Single swaps in a nanobody directed at a PqqD family protein

The target was a PqqD family protein from Rhodothermales, and the sequence used may represent one domain of it. The site took in its N-terminal segment, a central strand and loop, and one face of a helix near the C terminus.

Target sequence: MPTTLPPDTPLRRSDRAMHADVNGTAVMLDVEGGQYYGLNEVGTHIWGLLDAPATPAEIAADLPRHFAVEPAEAEAATWAFLADLLDRGMIEPA

Starting nanobody: QVQLVESGGGLVQAGGSLRLSCAASGSTSRIRVMGWYRQAPGKQRDFLAVISRRDVIIYADSVKGRFTISRDNAKNTAYLQMNSLKVEDTAVYYCAAMLSLEDPRPYWGQGTQVTVSS

The two are predicted to dock like this:
């Protein structure tokens, strides 16, 4: 079923999601799906922000403070990344 | 590797509607997320909406309730239905696609102009 996520809804890591830090890169395992993913620096940072519940808007606003990238590009990556993580069940509404 | 072509832009009166399309070609089976952005003259490119392969959707607050994103995976096309248009919606509208979780930077189309007249 499709899920629409408002920007102010807190997100949390799913209990199904596991990760490891490999030389500053998060590697994620979807336990239910049996797949793993390596994250780039931005993805690793976003995953770190989700140590505690955070909203999509808060996450998108945080990235320009930490990365020297065009704000629109950083936001685009954030929103697309969160949508993909939601689609895969790695994060969920808190 | 992926080419995105937007269409459906044009001139419309305030209060009107437009439907934008973004057709993807090339390595389209690798596309995970498609989205819409816009850029008004002299301003930064603004996020509007993204949709995942399984229809998980995120909207910007500024367009929620007025704009609807959808996609047709068989046609590798994303749509943006824009209702209740306002003069401030005047911008070049860009399609974007994300192909990889490991490098989630979007690929961009060339854009389509939307002009809303009062």
């Amino acid at each position: 079923m499709p899920t629409t996520l408002p920007p102010d809804t807190p997100l949390r890591r799913s209990d199904r999601a596991m990760h490891a830090d490999v030389n500053g890169t998060a590697v994620m395992l979807d336990v239910e799906g049996g797949q793993y993913y390596g994250l780039n620096e931005v993805g690793t940072h976003i995953w770190g922000l989700l140590d505690a519940p955070a909203t999509p808007a808060e996450i998108a606003a945080d990235l320009p403070r930490h990365f020297a990238v065009e704000p629109a590009e950083a936001e685009a990556a954030t929103w697309a990344f969160l949508a993909d993580l939601l689609d895969r069940g790695m994060i969920e509404p808190a | 590797q992926v080419q995105l072509v937007e269409s459906g832009g044009g001139l419309v009166q305030a209060g009107g509607s437009l439907r934008l399309s973004c057709a993807a070609s090339g390595s389209t089976s690798r596309i995970r997320v498609m989205g819409w952005y816009r850029q008004a003259p002299g301003k930064q490119r603004d996020f509007l909406a993204v949709i995942s392969r399984r229809d998980v959707i995120i909207y910007a607050d500024s367009v929620k309730g007025r704009f609807t994103i959808s996609r047709d995976n068989a046609k590798n096309t994303a749509y943006l239905q824009m209702n209740s248009l306002k003069v401030e919606d005047t911008a070049v509208y860009y399609c974007a696609a994300m192909l990889s979780l490991e490098d989630p930077r979007p690929y961009w189309g060339q854009g389509t102009q939307v002009t809303v007249s009062s």

Both chains are numbered sequentially, without an antibody numbering scheme. All structures and outcomes here were computed, and none has been tested by experiment. Each round made one swap in the nanobody and compared the variant with the parent, the best design up to that point.

Round 1. S52R replaced a CDR2 serine that lay against target D87 and hydrogen-bonded to it. With this swap, predicted binding became much worse, and the variant could not be placed reliably on the target. Although arginine can pair with aspartate, it was probably too long for a space that suited serine.

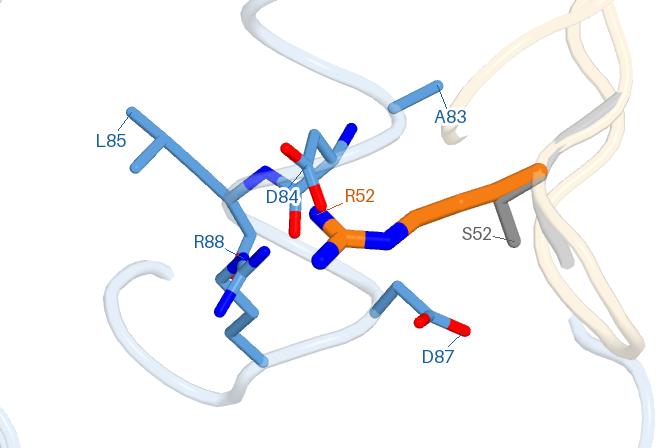
S52R overlaid on the parent's pose near target A83, D84, D87 and R88, with the old side chain gray, the new one orange and target residues blue. The close-ups each come from a single predicted structure, whose polar contacts are dashed; the text counts only contacts that most of the models share.

Round 2. V33G removed a CDR1 side chain that rested on target A80, A83 and D84. Affinity was expected to fall sharply, and no dependable complex emerged. Glycine may have left a gap against the helix or made the loop too flexible.

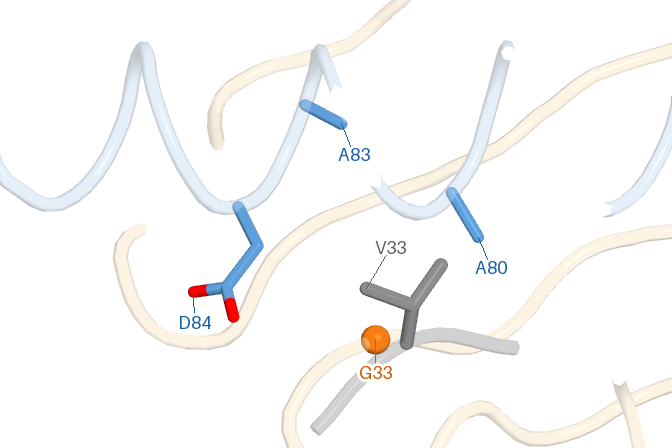
V33G beside target A80, A83 and D84.

Round 3. I57T altered a CDR2 residue whose backbone hydrogen-bonded to the backbone of target T3 and L5. The swap amounted to a large loss in predicted binding and left the docking uncertain. Threonine can form the same backbone bonds, so those contacts did not explain the result.

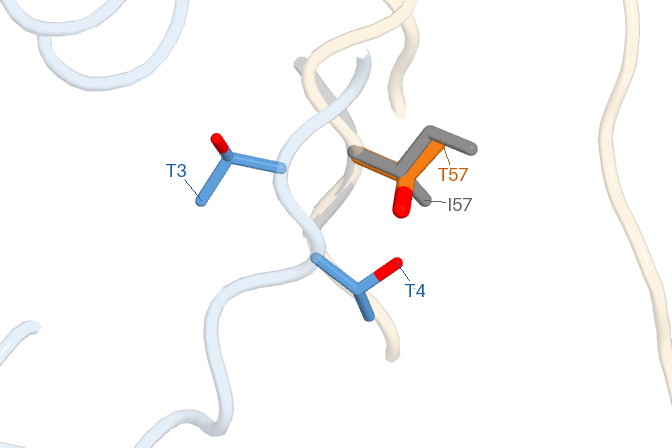
I57T overlaid on the parent's pose near target T3 and T4.

Round 4. I57M put a flexible hydrophobic side chain at the same position, opposite target T3 and L5. Given this swap, the nanobody was predicted to bind far worse, with no settled orientation. Hydrophobicity alone was apparently insufficient, and isoleucine's branched shape may have mattered.

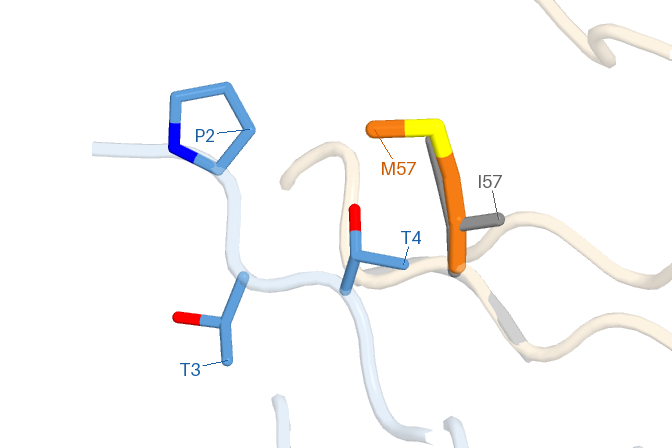
I57M overlaid on the parent's pose near target P2, T3 and T4.

Round 5. D55E lengthened a CDR2 residue that touched target P2 and shared a backbone hydrogen bond with T3. Computationally, the variant compared very unfavorably with the parent and lacked a trustworthy binding geometry. The charge was unchanged, and the contacts offered no clear cause.

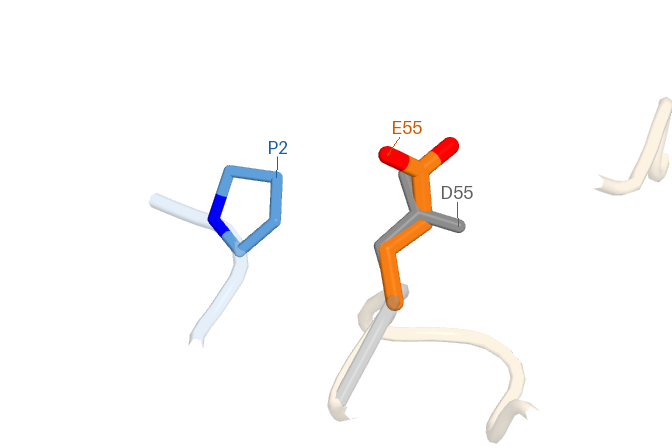
D55E overlaid on the parent's pose near target P2.

Round 6. L101V shortened a CDR3 leucine nestled among target Y37, L39, F81, D84, L85 and R88. Predicted binding weakened greatly, and the complex was poorly defined. Valine probably could not reach far enough into this largely hydrophobic pocket.

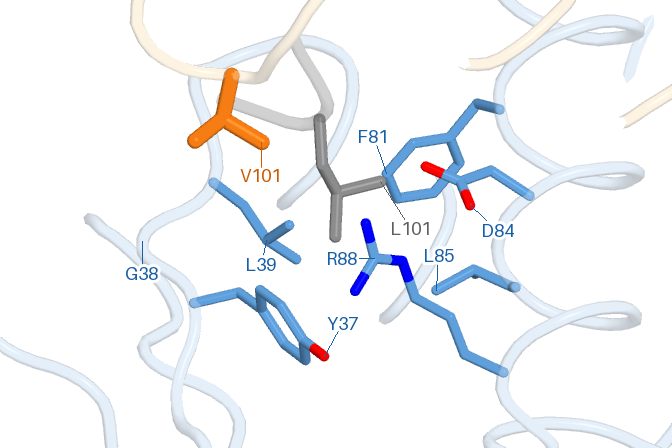
L101V overlaid on the parent's pose among target Y37, L39, F81, D84, L85 and R88.

Round 7. I57H introduced a polar ring at the residue paired through its backbone with target T3 and L5. A steep drop in affinity was expected, and no convincing placement was found. Histidine may have supported the extended backbone less well than isoleucine.

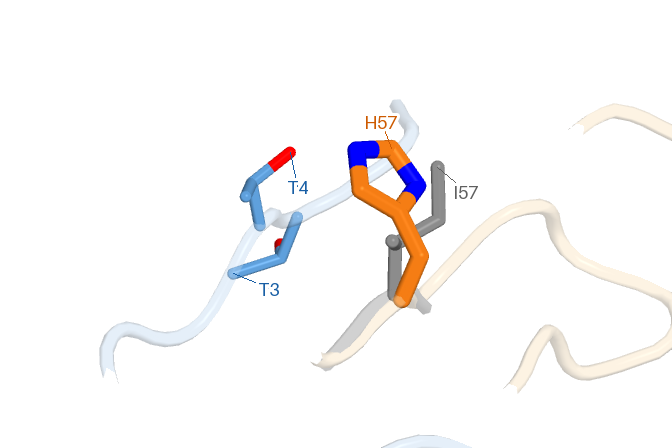
I57H overlaid on the parent's pose near target T3 and T4.

Round 8. R54Q neutralized a CDR2 arginine that contacted target D87 and made a backbone hydrogen bond to it. This was a major setback for modelled binding, and the variant's position was unresolved. Glutamine keeps the backbone, so the loss of positive charge near an acidic residue was a plausible cause.

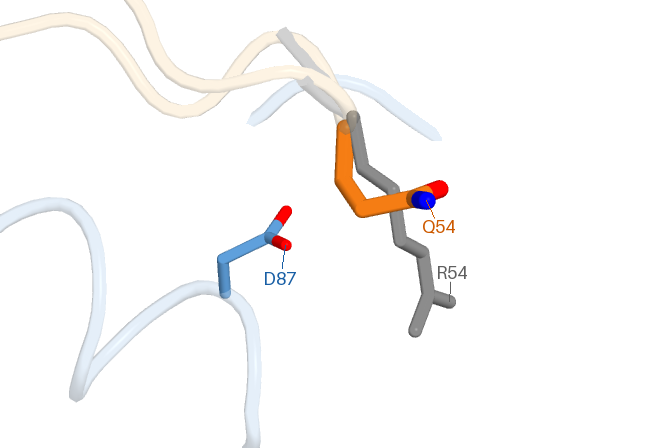
R54Q overlaid on the parent's pose near target D87.

Round 9. D103Y replaced a CDR3 aspartate that only grazed target N40. With tyrosine there, the nanobody was predicted to bind about as well as before, and the parent was retained. The ring found no lasting partner, and binder E102 lost contact with target G38. The position seemed peripheral enough to tolerate the change.

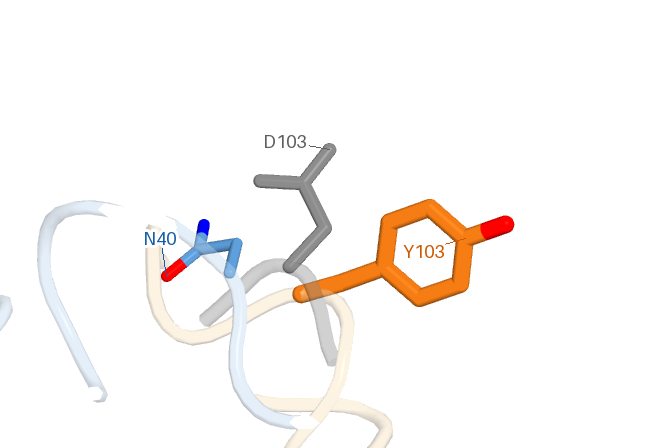
D103Y beside target N40.

Round 10. R32K exchanged a CDR1 arginine that formed a salt bridge with target D84 and sat near the like-charged R88. In the computation, the variant bound much more poorly than the parent and had no reliable docking arrangement. Since lysine kept the charge, arginine's reach and broad hydrogen-bonding group were probably important.

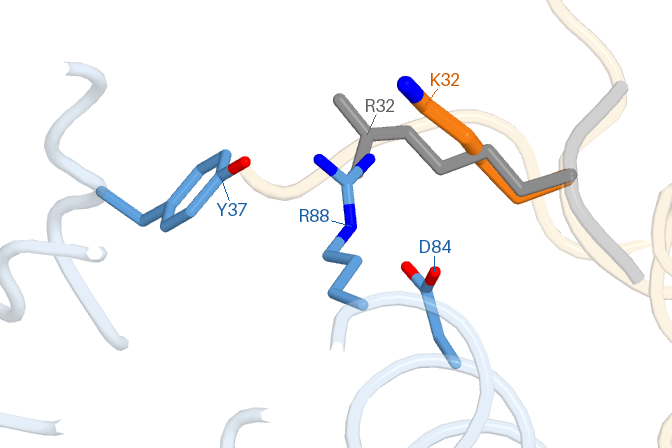
R32K overlaid on the parent's pose near target Y37, D84 and R88.

Round 11. V56Y enlarged a CDR2 valine that lay on target L86 and D87. Predicted binding improved greatly, and the variant became the parent. Tyrosine kept both contacts and also reached target T3. Binder S52 took over the contact with target A83 from I58, and binder P104 gained target A77. The ring probably helped by spanning the gap between the helix and the N-terminal segment.

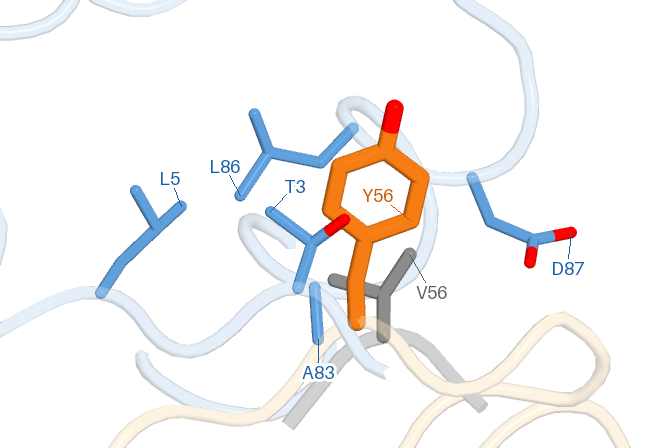
V56Y among target T3, L5, A83, L86 and D87.

Round 12. S52N modestly enlarged the serine, which now touched target A83 while hydrogen-bonding to D87. Affinity was expected to decline markedly, and the complex could not be modelled with confidence. Together with S52R, this suggested that the position had little spare room, even for another hydrogen bond donor.

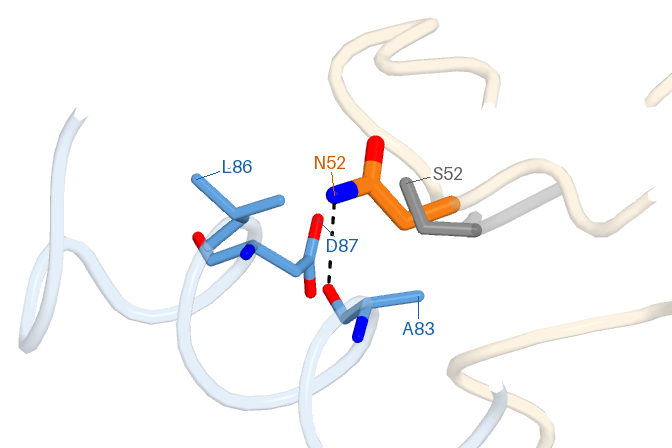
S52N beside target A83, L86 and D87.

Round 13. P104Y replaced a CDR3 proline seated on target A77 and F81. The swap counted as a loss for predicted binding. Tyrosine kept A77 and reached target N40 and V42 but left F81. Binder E102 lost its backbone bond to target N40, although R54 gained a salt bridge with target E32. Proline's compact, rigid ring probably held the loop in a better shape.

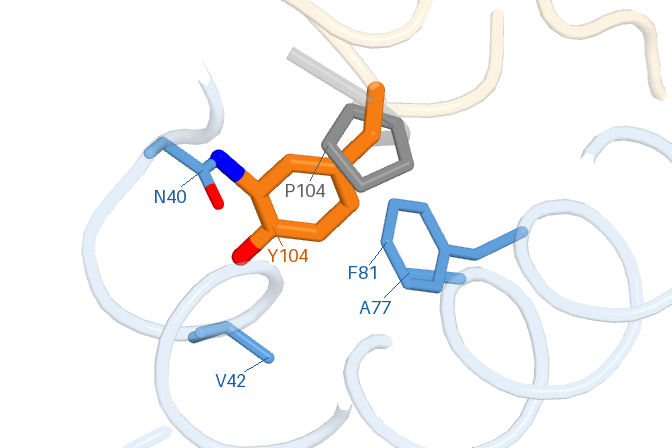
P104Y among target N40, V42, A77 and F81.

Round 14. P106F changed a CDR3 proline that only skimmed target E73, A76 and A77. Given phenylalanine, the nanobody was predicted to bind far worse. The ring settled on target A76 and A80, and a few other contacts appeared. However, binder E102 lost its backbone bond to target N40, L101 left target Y37, and I57 left target T4. The added bulk apparently displaced more valuable interactions.

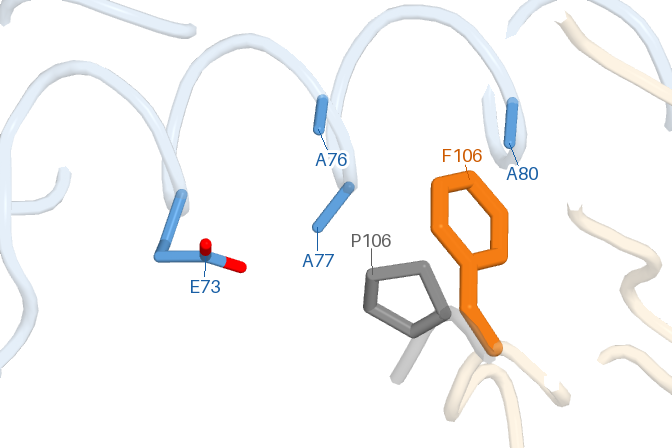
P106F beside target E73, A76, A77 and A80.

Round 15. V33S put a small polar side chain in place of the valine on target A80, A83 and D84. Computationally, the variant compared favorably with the parent and replaced it. Serine still touched A80 and hydrogen-bonded to the backbone of A80 and D84. Binder V50 gained target A83, and W108 bonded to target E73, while binder Y37 lost a bond to the backbone of target A76. The hydroxyl probably supplied an attachment to the helix that neither valine nor glycine could offer.

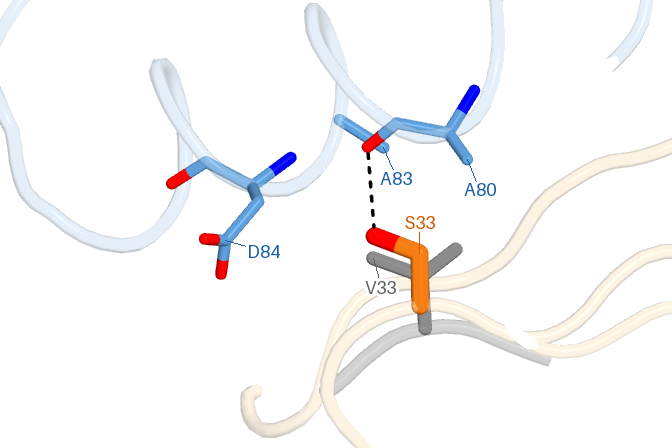
V33S beside target A80, A83 and D84.

Round 16. Y56F removed the hydroxyl from the tyrosine lying on target T3, L86 and D87. Predicted binding stayed about where it was, and tyrosine was kept. Phenylalanine made the same contacts, suggesting that the ring accounted for the benefit at this position.

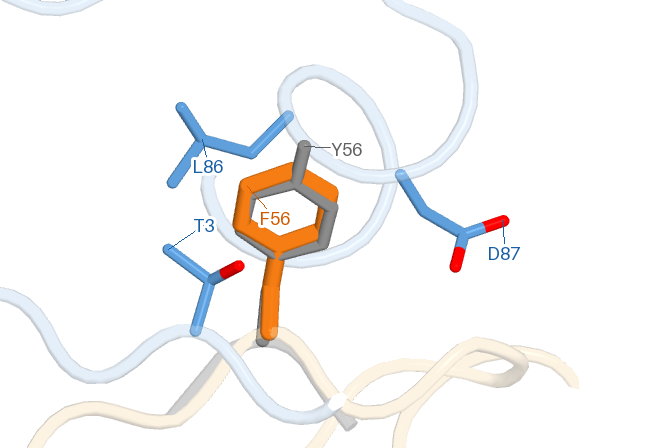
Y56F among target T3, L86 and D87.

Round 17. E102D shortened a CDR3 glutamate that lay along target Y37 and G38 and shared a backbone bond with N40. Affinity was expected to decrease substantially. Aspartate preserved the backbone bond but lost both other contacts, and a new salt bridge from binder R54 to target E32 did not compensate. Glutamate's length seemed necessary to cover the strand.

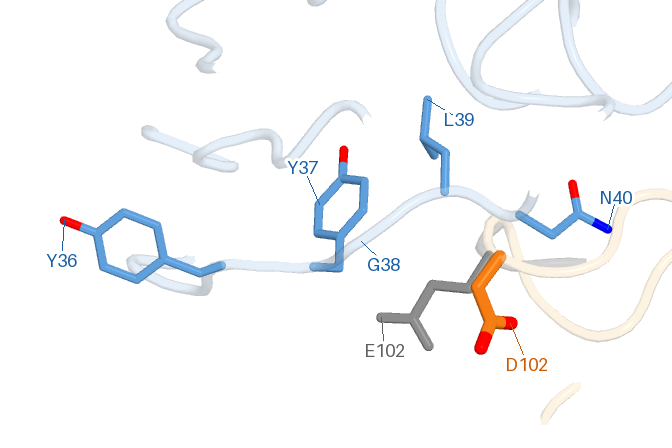
E102D beside target Y36, Y37, G38, L39 and N40.

Round 18. D55E was made again, now in a parent carrying V33S+V56Y, where the aspartate still touched target P2 and bonded to the T3 backbone. The swap was a gain for predicted binding and was carried forward. Glutamate kept both contacts, while binder I58 gained target P56 and M98 lost target F81. These shifts did not clearly explain the gain, but the contrast with round 5 indicated that the effect depended on the surrounding sequence.

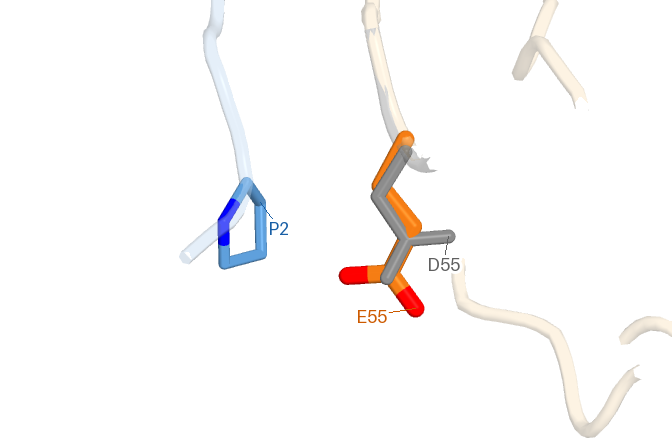
D55E beside target P2.

Round 19. I57G removed the side chain from the residue paired with the backbone of target T3 and L5. With glycine, the nanobody was predicted to bind far worse. The pairing survived, and binder F47, I58 and D61 picked up contacts. However, binder S33 lost its bond to target D84, R53 its bond to target D87, and E55 its contact with target P2. Isoleucine probably helped hold CDR2 in register, a role that the other three replacements may also have failed to fill.

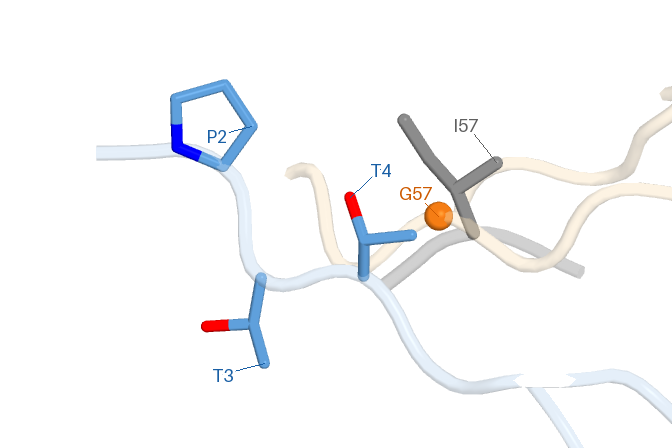
I57G near target P2, T3 and T4.

The best design carried V33S+D55E+V56Y. It was predicted to bind far better than the starting nanobody, and its interface was modelled with confidence.

Final sequence: QVQLVESGGGLVQAGGSLRLSCAASGSTSRIRSMGWYRQAPGKQRDFLAVISRREYIIYADSVKGRFTISRDNAKNTAYLQMNSLKVEDTAVYYCAAMLSLEDPRPYWGQGTQVTVSS

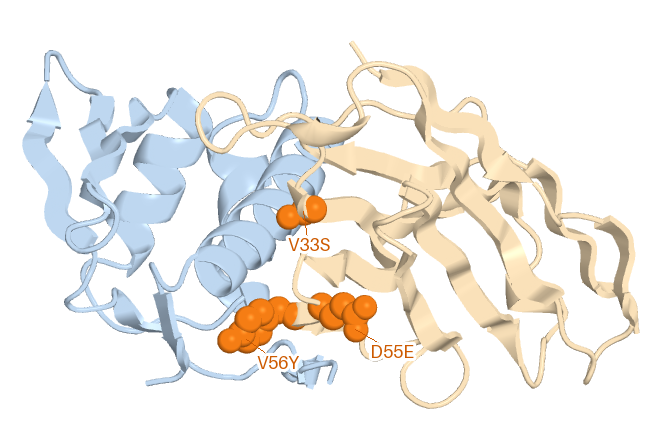
The final complex, with the target pale blue, the nanobody pale orange and the side chains that differ from the start as orange spheres.

The predictions favored a binder that held the target's helix while gripping the segments on either side. At the helix's acidic residues, target D84 and D87, they favored arginine at binder positions 32 and 54 and small serines at 33 and 52. Binder F47, V50 and I58 covered target W79, although these positions were never varied. At the target's N terminus, the preferred arrangement was backbone pairing through binder positions 55 and 57, with isoleucine at 57 and an aromatic ring at 56 spanning target T3 and L86. Glutamate at 55 was favored only once S33 and Y56 were present. In CDR3, the predictions favored leucine at 101 in the pocket by target F81 and L85, glutamate at 102 along target Y37 and G38, and prolines at 104 and 106, while 103 tolerated tyrosine. They argued against enlarging binder residue 52, shortening 101 or 102, placing glycine at 33 or 57, replacing either proline with an aromatic residue, or assuming that a side chain of equal charge would serve equally well.